Reworking a helical minibinder against a Peptidase S74 domain-containing protein

The starting design was an 89-residue minibinder whose first two helices lay along a long helix of the target, a Peptidase S74 domain-containing protein from Bacteroidota. Structures and outcomes here were all computed, so every binding effect is a prediction rather than a measurement.

Target sequence: MKRTISLIAIAMMGFVAQTNAQTVKQANITPITNSLSTIVKLDPISFTYDKDWLQKLNLKPSQSGFNIEQLTKINPQLVVNQQLNYNEGKNNNRTVVVQKVDYEMLIPMLVGSIKEQQQQIDALKAELRALKSKTAK

Starting design: MSEEDERFLRSFRRNFSLLRELAEELEELEEEEDEDDEEEAEEIAAQLAAVQLIGRTMRQSLRQLAQRNPDSPAAREAREILQRAAEAQ

Binder helix 1 ran along the target's largely hydrophobic stripe from L110 to L131. Binder helix 2 followed alongside and reached a neighboring patch around target I39, V40, P44 and F66. Below, replacements always refer to the binder, and the residues they touched belong to the target.

The first step was I54→V in helix 2, where the isoleucine had rested against Q120. Compared with the starting design, the variant was predicted to bind better, and it became the current lead. Valine kept the Q120 contact, while binder I44 and A50 eased away from L131 and L124. A smaller side chain may have let the helices settle differently, but the contacts did not explain the gain.

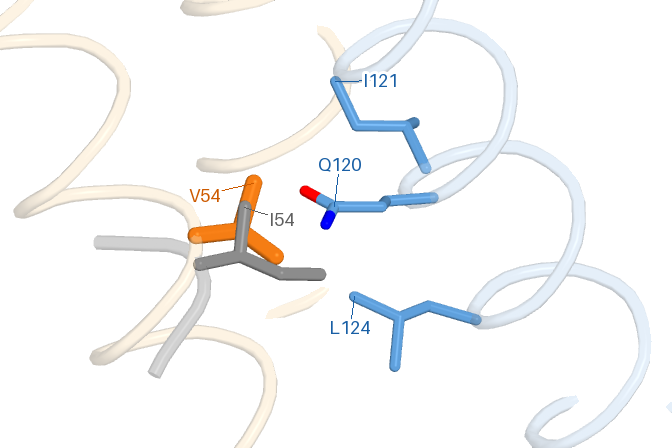
I54→V beside target Q120, I121 and L124, with the old side chain gray, the new one orange and target residues blue. Throughout, dashed lines are the polar contacts of just the one model drawn; only those that persist from model to model count as bonds in the text.

Next came E25→L in helix 1. The glutamate had lain against L128 and formed a salt bridge with K132. The change was predicted to hurt binding badly, and the variant could not be placed reliably on the target. Leucine could offer L128 a hydrophobic surface but had no charge for K132, so the lost ion pair was a likely cause.

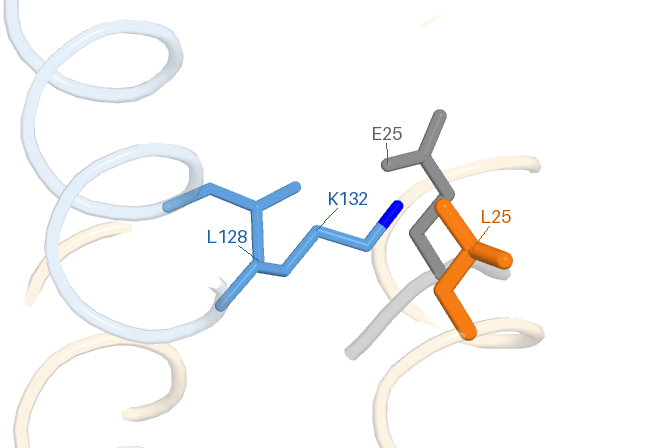
E25→L overlaid on the earlier pose, near target L128 and K132.

The following step, I44→T, changed a helix 2 residue that only grazed L131. Predicted affinity was severely compromised, and no dependable complex emerged. So faint a contact hardly explained this. The isoleucine may have mattered more for holding the binder's own helices together, a job that suits small, polar threonine poorly.

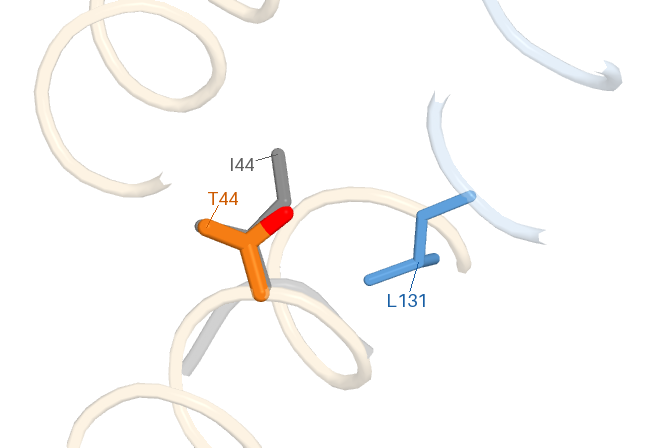
I44→T next to target L131.

One step combined E43→V, T57→W and S61→F in helix 2. E43 had touched L131, T57 had met V40 and made a backbone hydrogen bond with Q117, and S61 had brushed I39, L110, S113 and Q117. The computed verdict was a large loss, with the binding mode left uncertain. Crowding around position 61 was plausible, but no single replacement could be blamed.

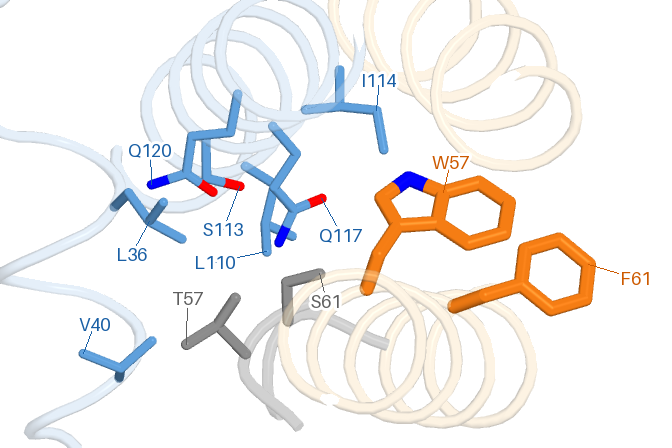
S61→F and T57→W overlaid on the earlier pose, among target L36, V40, L110, S113 and Q117.

E4→K, L22→I and V54→M were then tried together. E4 had sat against I107, L22 against L124, K125 and L128, and V54 against Q120. Against the current lead, predicted binding was judged far worse, and there was no trustworthy pose to inspect. The charge reversal, the altered branching at position 22 or the longer side chain at 54 could each have contributed.

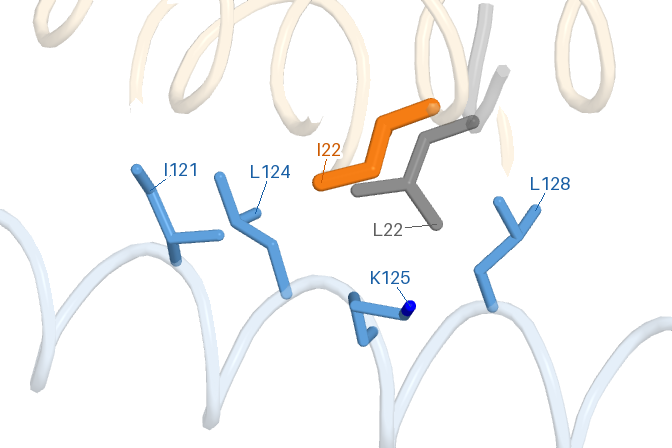
L22→I facing target I121, L124, K125 and L128.

F8→L replaced a helix 1 ring that had rested on L110 and I114. In the model this hurt binding greatly and left the binder's placement unresolved. Since leucine is also hydrophobic, the site probably needed the size or flat face of phenylalanine.

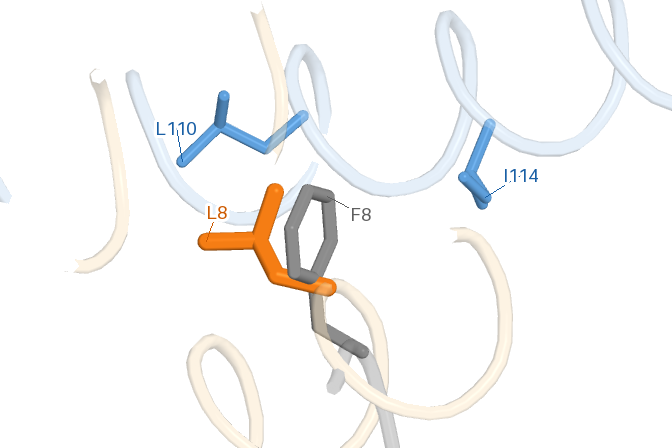
F8→L overlaid on the earlier pose, beside target L110 and I114.

Another helix 2 step made A50→L, S61→M and Q67→R. A50 had only skimmed L124, S61 had lightly met I39, L110, S113 and Q117, and Q67 had lain against P44 and F66. Expected affinity fell sharply, and no reliable arrangement was found. Every replacement added bulk, so the helix may have been unable to sit close enough, though their effects could not be separated.

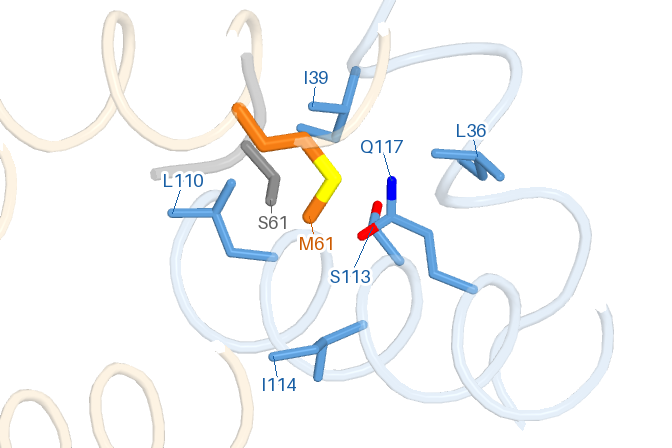
S61→M surrounded by target L36, I39, L110, S113, I114 and Q117.

E25→F, L29→I and E43→Q came next. E25 had touched L128 and paired with K132, while L29 and E43 had both contacted L131. The predicted verdict was a heavy loss, without a credible pose. Removing the partner of K132 again fitted the result, but the changes around L131 might also have mattered.

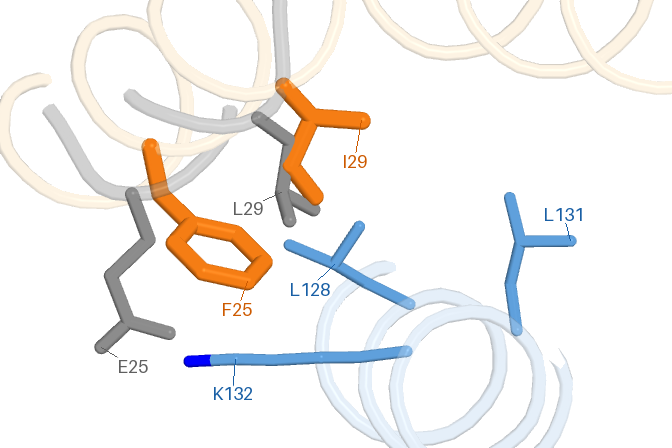
E25→F and L29→I near target L128, L131 and K132.

The next variant carried E25→I, L29→M and V54→E. The old residues had met L128 and K132, L131, and Q120, respectively. Its modeled binding was judged worse than that of the current lead, and its position on the target was uncertain. Every variant lacking E25 had now fallen behind, which supported a role for the salt bridge, although the new charge at position 54 was another suspect here.

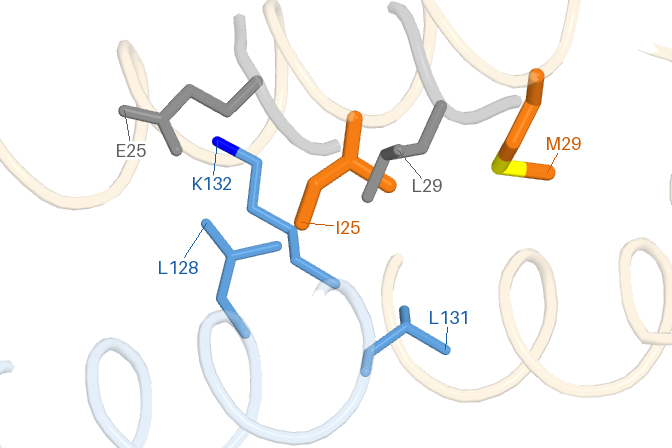
L29→M and E25→I overlaid on the earlier pose, by target L128, L131 and K132.

F8→I, F12→Y and L65→T were made in one step. F8 had covered L110 and I114, F12 had touched I114, and L65 had touched L110. The combination was predicted to hurt binding severely and gave no convincing complex. Losing the ring at position 8 might have been enough, as with leucine, but the other replacements also brought hydroxyl groups to a hydrophobic surface.

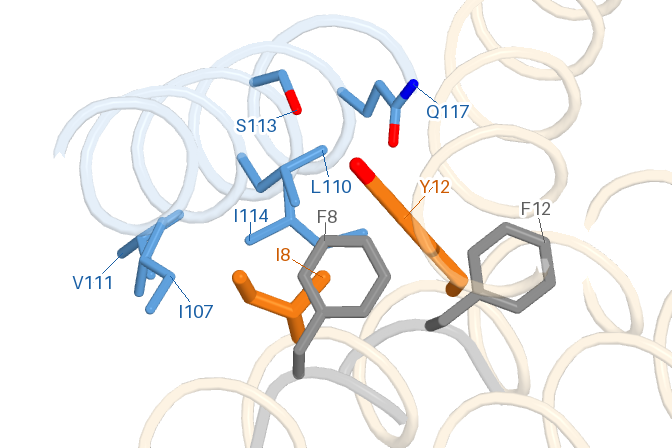
F8→I and F12→Y overlaid on the earlier pose, near target I107, L110, V111 and I114.

N15→Q lengthened a helix 1 side chain that had leaned on Q118 and I121. Predicted affinity improved, and this variant became the current lead. Glutamine kept the I121 contact and hydrogen bonded to Q117, Q118 and the backbone of I114. Its extra methylene probably brought the amide within reach of these partners. Binder F8, L18 and V54 also gained contacts with V111, I121 and L124, respectively, while T57 and Q64 gave up some of theirs.

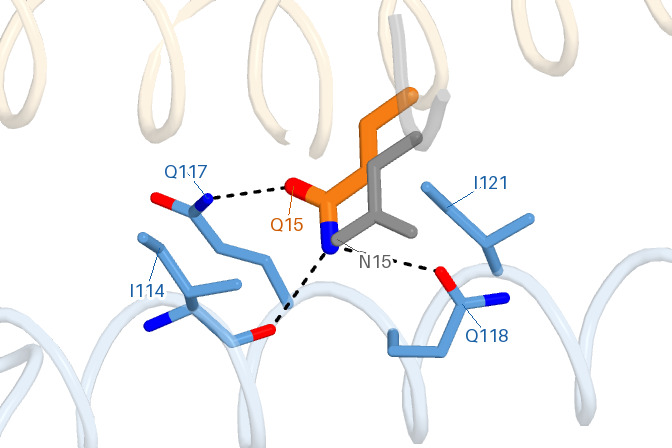
N15→Q among target I114, Q117, Q118 and I121.

E4→K was then tried alone, near the start of helix 1, where the glutamate had touched I107. The computed verdict was a large loss, with no settled pose. That nonpolar contact offered little explanation. Glutamate tends to stabilize the beginning of a helix, so reversing its charge may have unsettled the binder itself.

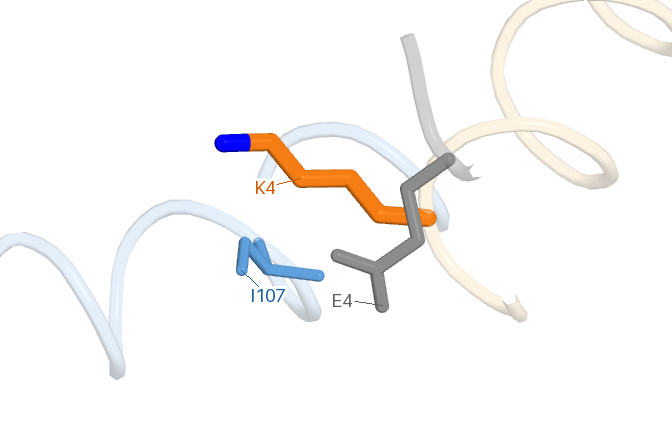
E4→K overlaid on the earlier pose, next to target I107.

L18→Q changed a helix 1 leucine that lay against I121. Measured only by prediction against the current lead, binding was judged far worse, and the model could not place the variant with confidence. An amide was probably a poor substitute for the hydrophobic cover that leucine gave I121.

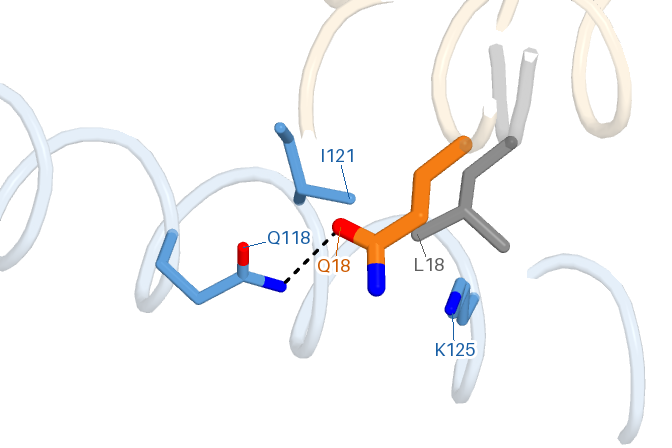
L18→Q near target Q118, I121 and K125.

A further step brought S61→D, R63→F and Q64→V to helix 2. S61 had hydrogen bonded to Q117, and R63 had lacked a steady partner. Q64 had touched I39 and L42 and hydrogen bonded to the L42 backbone. The set was predicted to help binding and became the current lead.

D61 touched L110 and hydrogen bonded to both S113 and Q117. F63 lay against P44 and F66, and V64 nestled among F66, L106 and L110. Elsewhere, binder V54 shifted from L124 toward Q117 and I121. The likely benefit was a better match of chemistry, with a short hydrogen bond acceptor facing polar residues and nonpolar groups covering the F66 patch, but no replacement could take the credit alone.

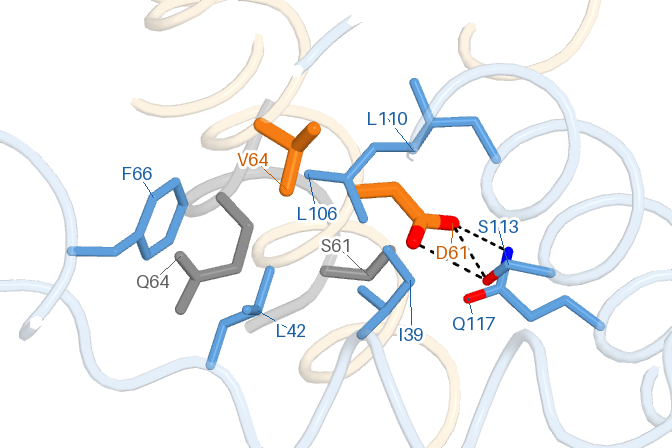
Q64→V and S61→D among target I39, L42, F66, L106, L110, S113 and Q117.

Then came T57→W, Q67→E and L82→A. T57 had touched L36 and V40 and hydrogen bonded to Q117. Q67 had met S64, F66 and Y103, while L82, in helix 3, had no lasting target contact. Predicted affinity improved, making this the current lead.

W57 lay across L36, V40 and Q117 without the old hydrogen bond. E67 hydrogen bonded to S64 and touched G65 and Y103, and A82 stayed out of the interface. The broad ring and the new bond may both have helped, though neither was isolated. Tryptophan at 57 had also been in an earlier losing combination, so that loss had evidently depended on its companions or its background.

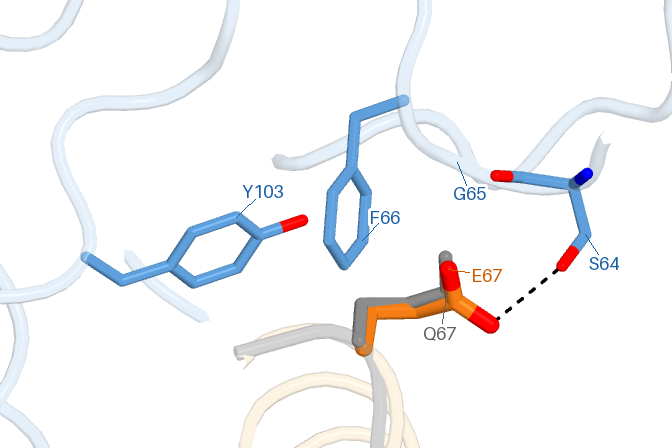
Q67→E beside target S64, G65, F66 and Y103.

R68→K changed a helix 2 arginine that had rested on Y103 and I107 and formed a salt bridge with E104. The predicted verdict was about neutral, so the current lead kept its arginine. Lysine held the Y103 and I107 contacts but lost the salt bridge, suggesting that this ion pair contributed little.

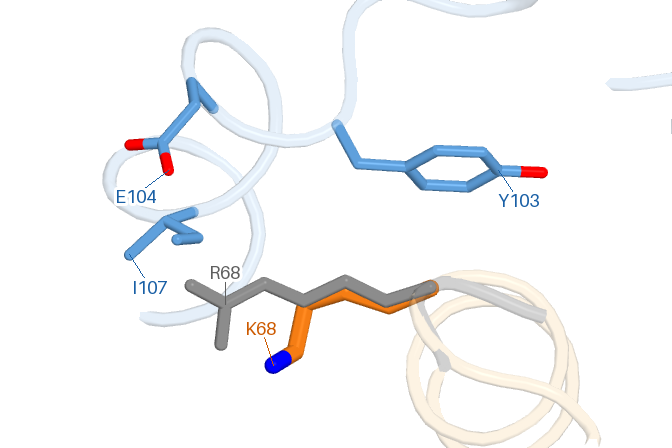
R68→K near target Y103, E104 and I107.

The best design overall carried N15→Q, I54→V, T57→W, S61→D, R63→F, Q64→V, Q67→E and L82→A. It was predicted to bind far better than the start, with a confidently modeled interface.

Final design: MSEEDERFLRSFRRQFSLLRELAEELEELEEEEDEDDEEEAEEIAAQLAAVQLVGRWMRQDLFVLAERNPDSPAAREAREIAQRAAEAQ

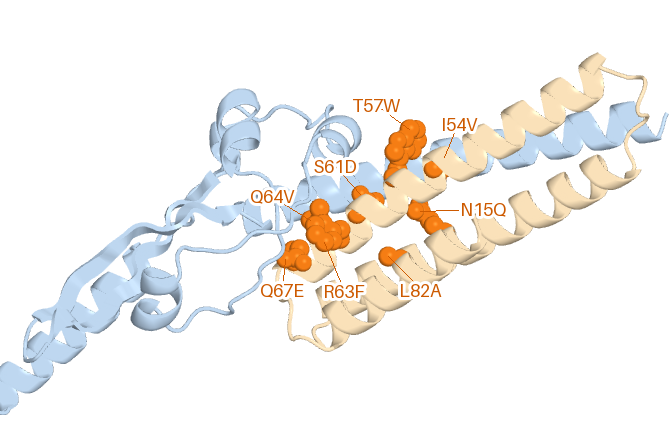
The whole final complex, with the target pale blue, the binder pale orange and side chains that differ from the start as orange spheres.

Overall, the predictions favored hydrophobic cover along the target's long helix: binder F8 and F12 over the L110 to I114 region, L18 and L19 on I121, and L22, L26 and L29 from L124 to L131. They also favored polar partners where that stripe was interrupted or edged, with Q15 and D61 reaching target Q117 and S113, and E25 pairing with K132.

On helix 2, the preferred designs kept I44 and had a compact valine at 54. As parts of combinations, they had W57 over target L36 and V40, F63 and V64 around F66, and E67 at S64, while either arginine or lysine served at 68. The predictions argued against removing the ring at 8 or the acid at 25, making 18 or 44 polar, and reversing the charge at 4. More tentatively, they disfavored bulky hydrophobic residues at 61.